# Review of substitutions in a minibinder against a bacterial cupin

The target was a bacterial cupin type-2 domain-containing protein, possibly represented by a single domain.

Target sequence: MQPEHGNLLADVPAGAVQECFQPLLERPGLRIERIVSNGQASPEGFWYDSAEAEWVLLVSGSAAIEIEGQSGQHPMKPGDWLHLPAHCRHRVAWTDASQPSVWLAVHHNAG

Starting binder sequence: QNKNNLKIEVFRYPGLPPEIKMLVTRESGSEYVKLFSVESPSNEEEVVQARLDEVIAFLAERYGAKSVEVKYIDLNQ

The predicted pose of the binder on its target:
């Protein structure tokens, strides 16, 4: 296996009409990806309800996550991370409409 | 390019308004199964279906699907 390298802030697609997903690593029980949002948010009534746990970091931009069962929104600024257990329902309440938001997401086994 | 067929199974559970789960399978080179939950603001069928249509369109766009197969499964009985 050859070493790989990159920069999460390189070649950031700005102004895209939908979120952009870039796989960075995929192994059994582990997926790491970059997500770039350009103002997109989850549709009303929609919840992620994944069988995998997710550790997510906001690298740049701004956003808010809504977690089922918690009042209000969980705002995120660069450097903030959130670990969401499997089946922890959440949604993206909003992402920054004036600049791209860059996320690093790690999906891993629940166990 | 064009490798993405999306299969969505829409499970409707008893409730007022109904509890709905969507099991999404991508048929690209790596098959993927994802689960989502959907809430409707009412139990009126036209409202429920409008919400489902909106979410299905969102998922199709998000995954760049060339075709979408939807199967509705009503667990209310």

All structures and binding effects described here were computed, and none was measured.

## Trial 1. Binder position 61

The first substitution put arginine in place of Glu61, a helix residue that rested against target Gln18. It was predicted to improve binding, and the variant became the working design. Arg61 only grazed Gln18, so the contacts did not explain the gain.

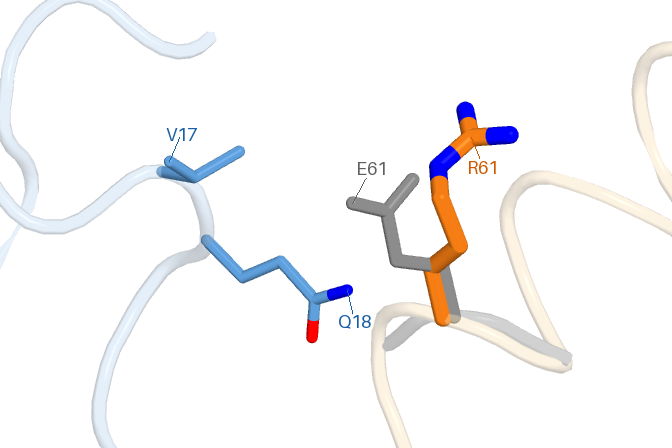
Arginine (orange) in place of binder Glu61 (gray), with target Val17 and Gln18 (blue). Throughout, dashed lines are the polar contacts of just the one model drawn; the description keeps to bonds found in a majority of the models.

## Trial 2. Binder positions 30, 39 and 64

This trial combined arginine in place of Ser30, lysine in place of Glu39 and asparagine in place of Gly64. Ser30, on strand 3, brushed target Glu26, while loop residue Gly64 had no lasting contact. Glu39, also in a loop, hydrogen-bonded to target Gly45 and Trp47 but lay near the negative charge of target Glu68.

The combination ranked better, and all three were carried forward. Lys39 kept the backbone bond to Gly45, lay against Trp47 and formed a salt bridge with Glu68. Binder Arg30 and Arg26 engaged target Glu26, while Asn64 made no stable contact. Turning repulsion into attraction at position 39 plausibly helped, although its contribution was not isolated.

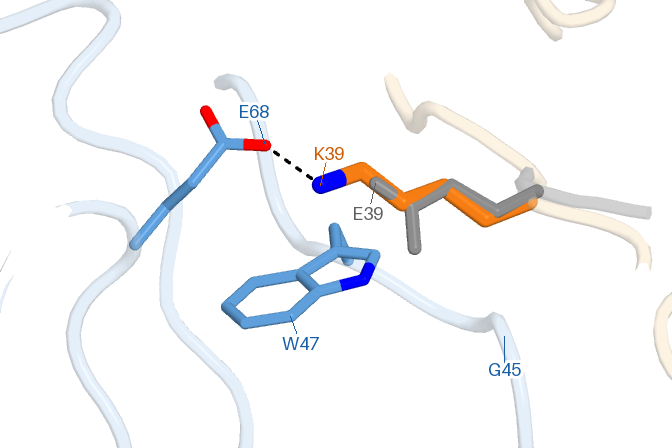
Lysine in place of binder Glu39, with target Gly45, Trp47 and Glu68.

## Trial 3. Binder position 35

Isoleucine was tried in place of Leu35, whose backbone in strand 3 hydrogen-bonded to that of target Asp49. The variant was inferior by the score and was dropped. Ile35 kept the bond and leaned on Asp49, while binder Arg26 lost target Pro23 and Glu26. Branching next to the backbone may have fitted less well than leucine's shape.

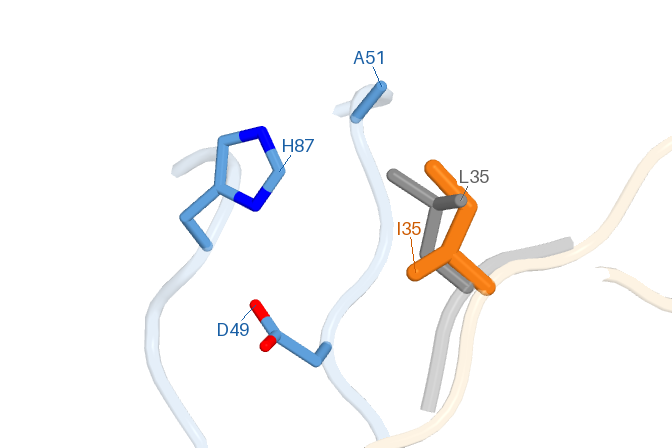
Isoleucine in place of binder Leu35, with target Asp49, Ala51 and His87.

## Trial 4. Binder position 34

Glutamate went in place of Lys34, a strand 3 residue close to the similarly charged target Arg31. The reversal was predicted to be advantageous and joined the working design. Glu34 made only slight contact with Arg31, so relief of repulsion seemed a likelier reason than direct pairing. Elsewhere, binder Lys21 regained a salt bridge with target Asp49.

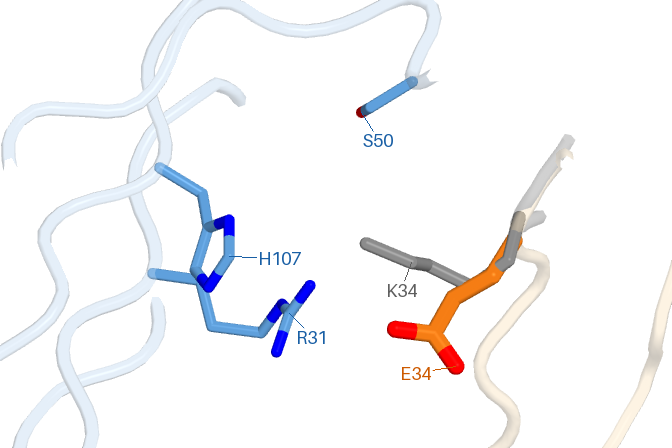
Glutamate in place of binder Lys34, with target Arg31, Ser50 and His107.

## Trial 5. Binder positions 35, 39 and 58

The binder received phenylalanine in place of Leu35, arginine in place of Lys39 and valine in place of Phe58. Leu35 had contacted target Asp49; Lys39, target Gly45, Trp47 and Glu68; and Phe58, on the helix, target Pro43 and Phe46.

This set ranked far worse and was discarded. Phe35 reached target Ser50 and Ala51, Arg39 kept its salt bridge but approached the positive target Arg89, and Val58 lost touch with Phe46. Lost aromatic packing and added repulsion could both have contributed.

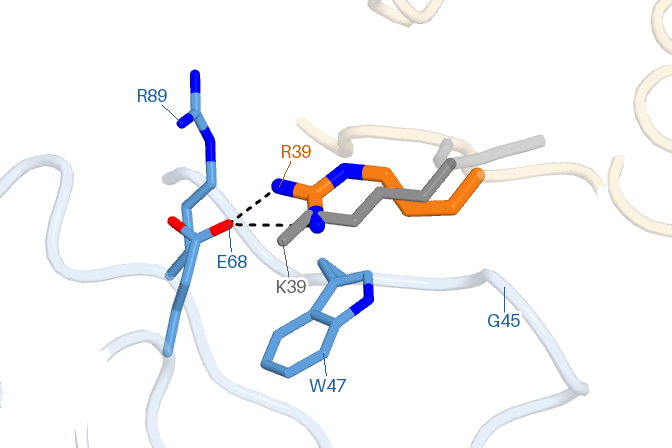
Arginine in place of binder Lys39, with target Gly45, Trp47, Glu68 and Arg89.

## Trial 6. Binder position 59

Tyrosine was introduced in place of Leu59, which sat on the helix against target Phe46. It was predicted to be severely damaging, so leucine stayed. The binder could no longer be placed reliably on the target. A larger ring with a polar hydroxyl may not have fitted the hydrophobic cluster around Phe46.

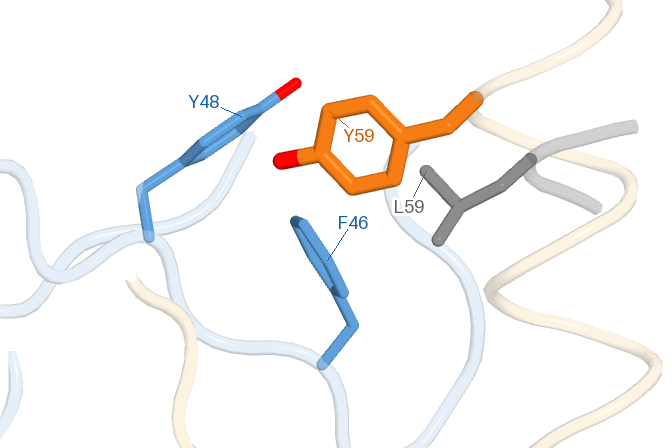
Tyrosine in place of binder Leu59, with target Phe46 and Tyr48.

## Trial 7. Binder position 35

This trial put valine in place of Leu35, which lay against target Asp49 and bonded to its backbone. Predicted binding was impaired, and the working design stood. Val35 preserved both interactions, leaving no clear local explanation, though it shared isoleucine's branching near the backbone.

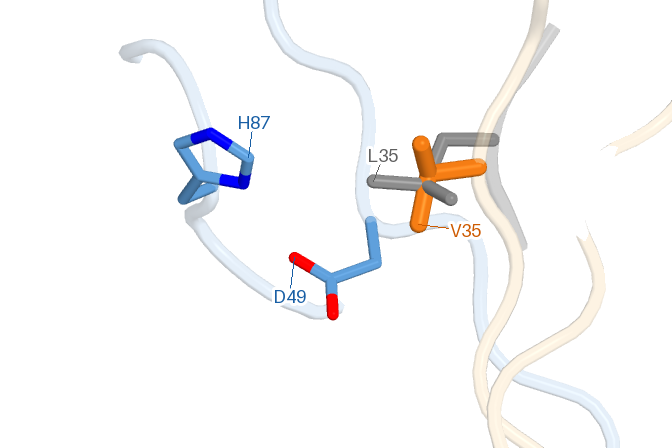
Valine in place of binder Leu35, with target Asp49 and His87.

## Trial 8. Binder position 39

Valine was tested in place of Lys39, whose side chain ran along target Trp47 and paired with target Glu68. The result ranked worse and was not kept. Only the backbone bond to target Gly45 survived. Valine apparently lacked both the length to cover the tryptophan ring and the charge to complement the glutamate.

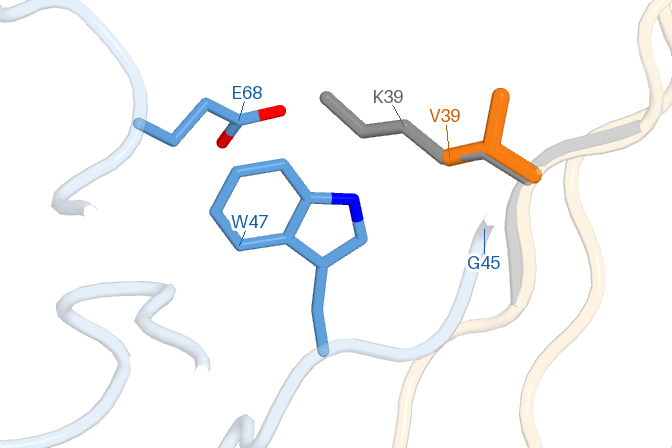
Valine in place of binder Lys39, with target Gly45, Trp47 and Glu68.

## Trial 9. Binder positions 51, 62 and 63

The helix took lysine in place of Arg51, lysine in place of Arg62 and glutamate in place of Tyr63. Arg51 had touched target Glu44 and Gly45, hydrogen-bonding to the Glu44 backbone. Arg62 had paired with target Glu19, contacted target Phe21 and hydrogen-bonded to target Tyr48, while Tyr63 skimmed Phe21.

By the score, the variant was far inferior, and it was set aside. No dependable binding arrangement emerged. Lysine may have been a poor substitute for arginine's flat, hydrogen-bonding head, or glutamate unsuitable beside Phe21, but these effects could not be separated.

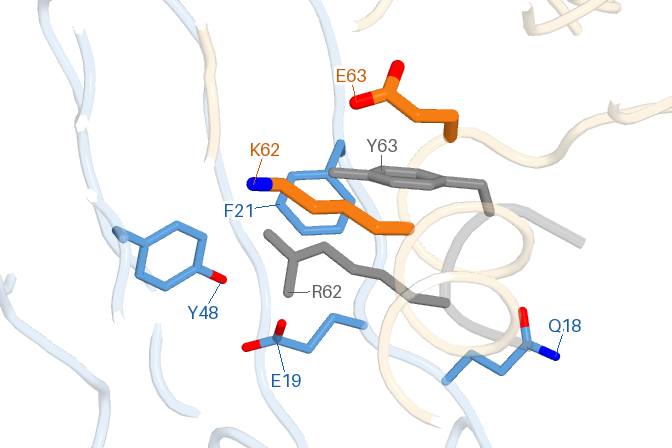
Lysine in place of binder Arg62 and glutamate in place of Tyr63, with target Gln18, Glu19, Phe21 and Tyr48.

## Trial 10. Binder position 35

Phenylalanine in place of Leu35, the partner of target Asp49, was now tried alone. It ranked worse, and leucine remained. The backbone bond held, but the ring rested on target Ala51 instead of Asp49, suggesting a poorer fit. The larger loss in trial 5 therefore probably involved its other substitutions too.

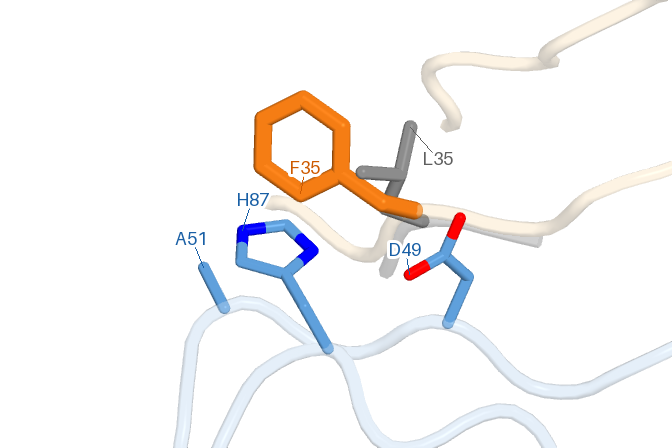
Phenylalanine in place of binder Leu35, with target Asp49, Ala51 and His87.

## Trial 11. Binder position 63

Phenylalanine went in place of Tyr63, a helix residue in light contact with target Phe21. The substitution was predicted to be tolerated, ranking about the same, and was not adopted. Phe63 had no persistent target contact, and salt bridges rearranged elsewhere. The tyrosine hydroxyl seemed to contribute little.

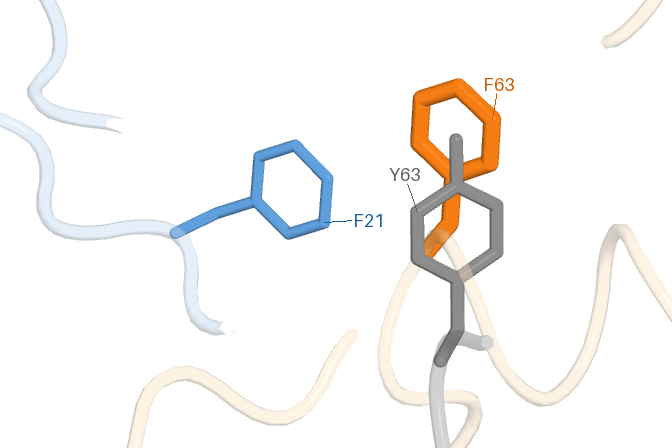
Phenylalanine in place of binder Tyr63, with target Phe21.

## Trial 12. Binder position 35

Next came serine in place of Leu35, which met target Asp49 through both packing and a backbone bond. Serine was predicted to impair binding and was dropped. It hydrogen-bonded to the Asp49 backbone but lost the packing, suggesting that a small polar group could not replace leucine's nonpolar bulk.

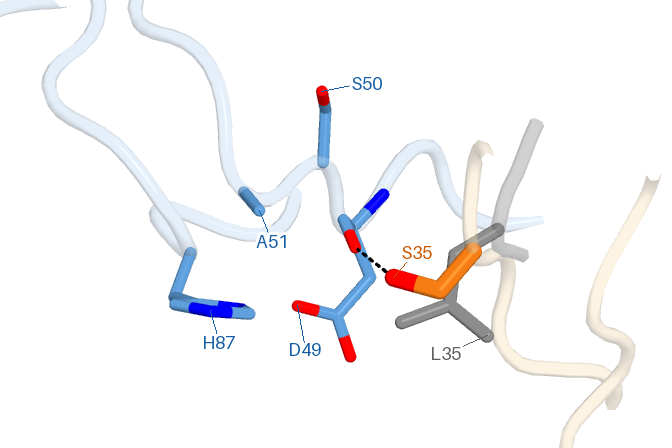
Serine in place of binder Leu35, with target Asp49, Ser50, Ala51 and His87.

## Trial 13. Binder positions 19, 34 and 35

This trial combined arginine in place of binder Glu19, methionine in place of Glu34 and alanine in place of Leu35. Glu19, on strand 2, had formed a salt bridge with target Arg89, Glu34 had grazed target Arg31, and Leu35 had rested on target Asp49.

Together they ranked far worse, and none was retained. Neither Arg19 nor Met34 held a target contact, and Ala35 kept only its backbone bond. Removing acidic partners for the target's arginines probably compounded the lost packing, though the individual costs were unknown.

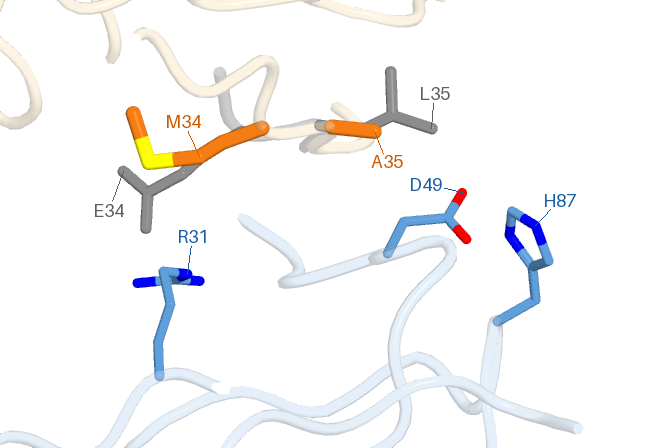
Alanine in place of binder Leu35 and methionine in place of Glu34, with target Arg31, Asp49 and His87.

## Trial 14. Binder positions 36, 37 and 55

The substitutions were leucine in place of Phe36, glutamine in place of Ser37 and tryptophan in place of Val55. On strand 3, Phe36 had lain against target Phe46 and Tyr48, while Ser37 bonded to target Asp49, Arg89 and the Trp47 backbone. Val55 had met Phe46 from the helix.

The set was predicted to be highly damaging and was discarded. The binder shifted: Leu36 kept its aromatic neighbours, Gln37 retained only Arg89, and Trp55 spread across target Pro43, Gly45 and Phe46. Added bulk may have disturbed the pairing between binder and target strands.

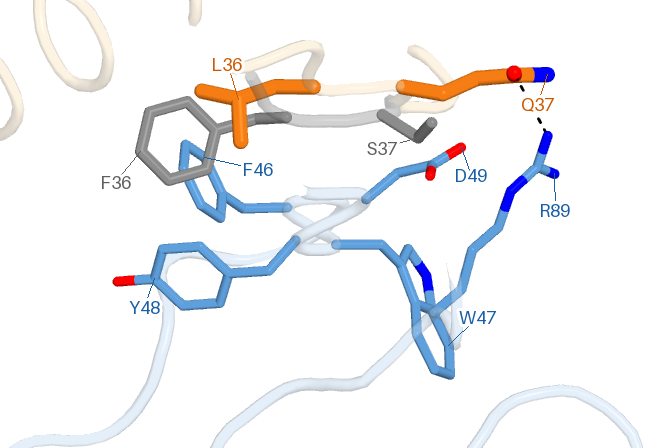
Glutamine in place of binder Ser37 and leucine in place of Phe36, with target Phe46, Trp47, Tyr48, Asp49 and Arg89.

## Trial 15. Binder position 55

Methionine was put in place of Val55, which touched target Phe46. The variant ranked far worse, so valine stayed. Met55 still contacted Phe46 and also reached target Gly45. The added contact may have reflected crowding in a space suited to a compact side chain.

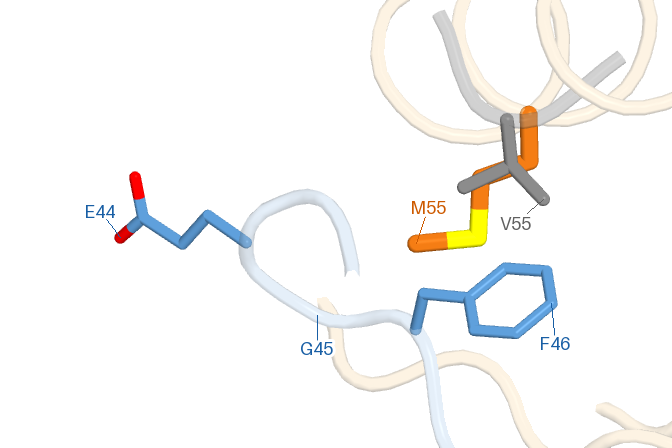
Methionine in place of binder Val55, with target Glu44, Gly45 and Phe46.

## Trial 16. Binder position 36

Tryptophan was tried in place of Phe36, the neighbour of target Phe46 and Tyr48. Predicted binding was greatly impaired, and the working design was unchanged. Trp36 contacted the same rings, but binder Glu19 and Lys21 lost their salt bridges to target Arg89 and Asp49, respectively. The larger ring perhaps strained the surrounding fit.

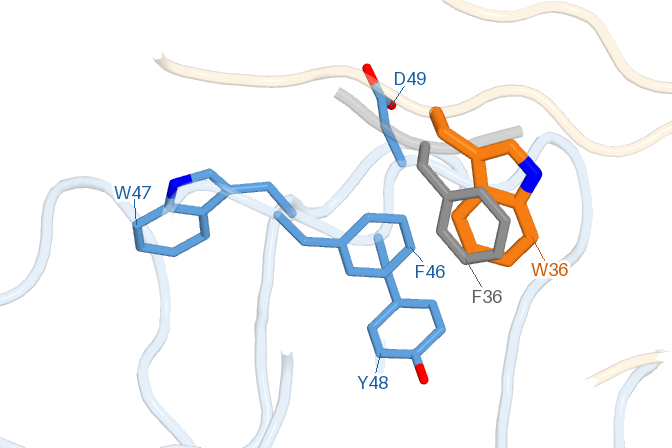
Tryptophan in place of binder Phe36, with target Phe46, Trp47, Tyr48 and Asp49.

## Trial 17. Binder position 32

Arginine went in place of Tyr32, a strand 3 residue that hydrogen-bonded to target Glu26 and lay against it and target Arg31. Superior by the score, this variant became the working design. Arg32 stayed against Arg31 despite their like charges, so its own contacts did not explain the gain. The benefit may have been indirect, since salt bridges formed between binder Arg26 and target Glu26 and between binder Glu34 and target Arg31, although binder Lys21 lost its bridge to target Asp49.

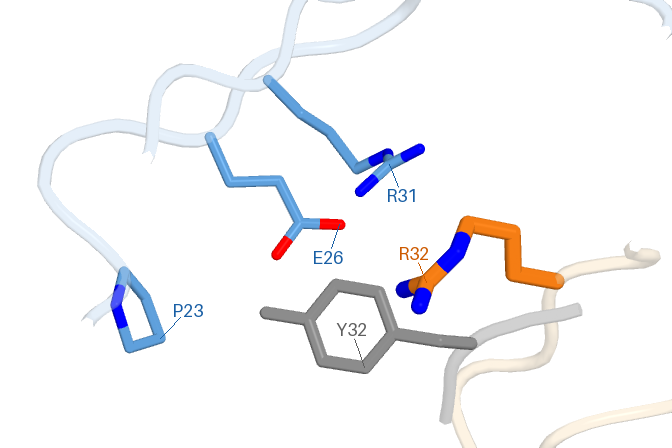
Arginine in place of binder Tyr32, with target Pro23, Glu26 and Arg31.

## Trial 18. Binder position 33

Isoleucine was tested in place of Val33, a strand 3 residue without stable target contacts. The ranking was essentially unchanged, and valine was kept. Ile33 did not engage the target either, which probably accounted for the neutral result.

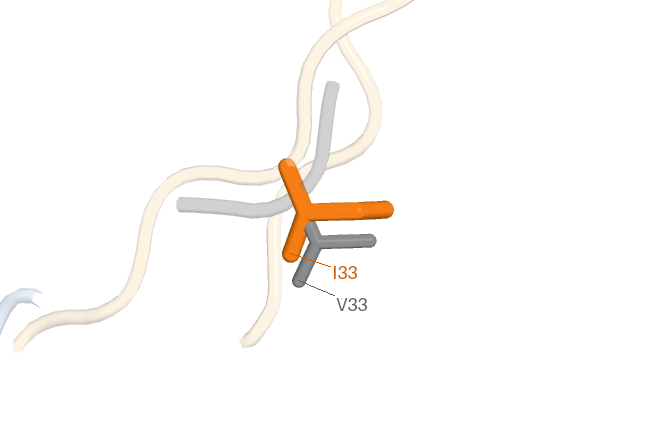
Isoleucine in place of binder Val33, with no target residue near enough to be drawn.

## What the predictions favored

The best design came from trial 17 and ranked far better than the start, with a confidently predicted interface. It carried the new residues Arg30, Arg32, Glu34, Lys39, Arg61 and Asn64.

Final binder sequence: QNKNNLKIEVFRYPGLPPEIKMLVTRESGRERVELFSVKSPSNEEEVVQARLDEVIAFLARRYNAKSVEVKYIDLNQ

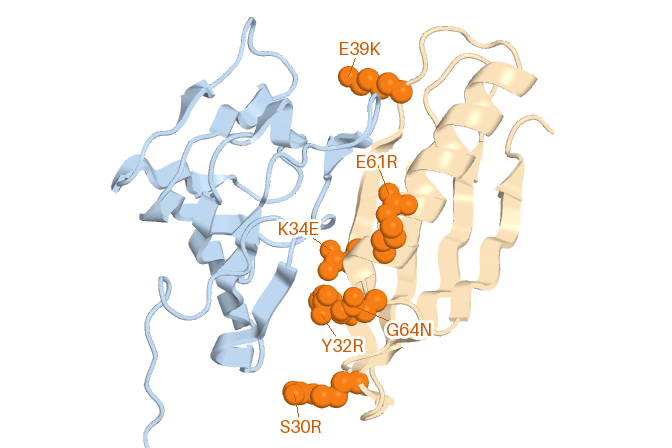
The final complex, with the target pale blue, the binder pale orange and side chains differing from the start as orange spheres.

The predictions favored a binder that paired with the target's strand, through backbone bonds from binder positions 35, 37 and 39 to target Asp49, Trp47 and Gly45, respectively. Side chains mattered even when those bonds survived. Leucine at 35 outranked isoleucine, valine, phenylalanine and serine, while position 39 suited lysine, long enough to cover target Trp47 and charged to pair with target Glu68.

Around target Phe46, the preference was for closely fitted hydrophobic residues: binder Phe36, Val55, Phe58 and Leu59. Extra bulk was the clearest thing to avoid, since enlarging position 36, 55 or 59 alone sharply impaired predicted binding. Binder Ser37, Arg51, Phe58 and Arg62 also appeared worth preserving, although they were changed only in combinations.

At the edges, the predictions generally favored complementary charge, with acidic binder residues at 19 and 34 facing target Arg89 and Arg31, and basic ones at 26 and 39 facing target Glu26 and Glu68. Binder Arg32 was an exception, favored despite its positive neighbour. Conservative substitutions at binder positions 33 and 63, which had little or no contact with the target, made no appreciable difference.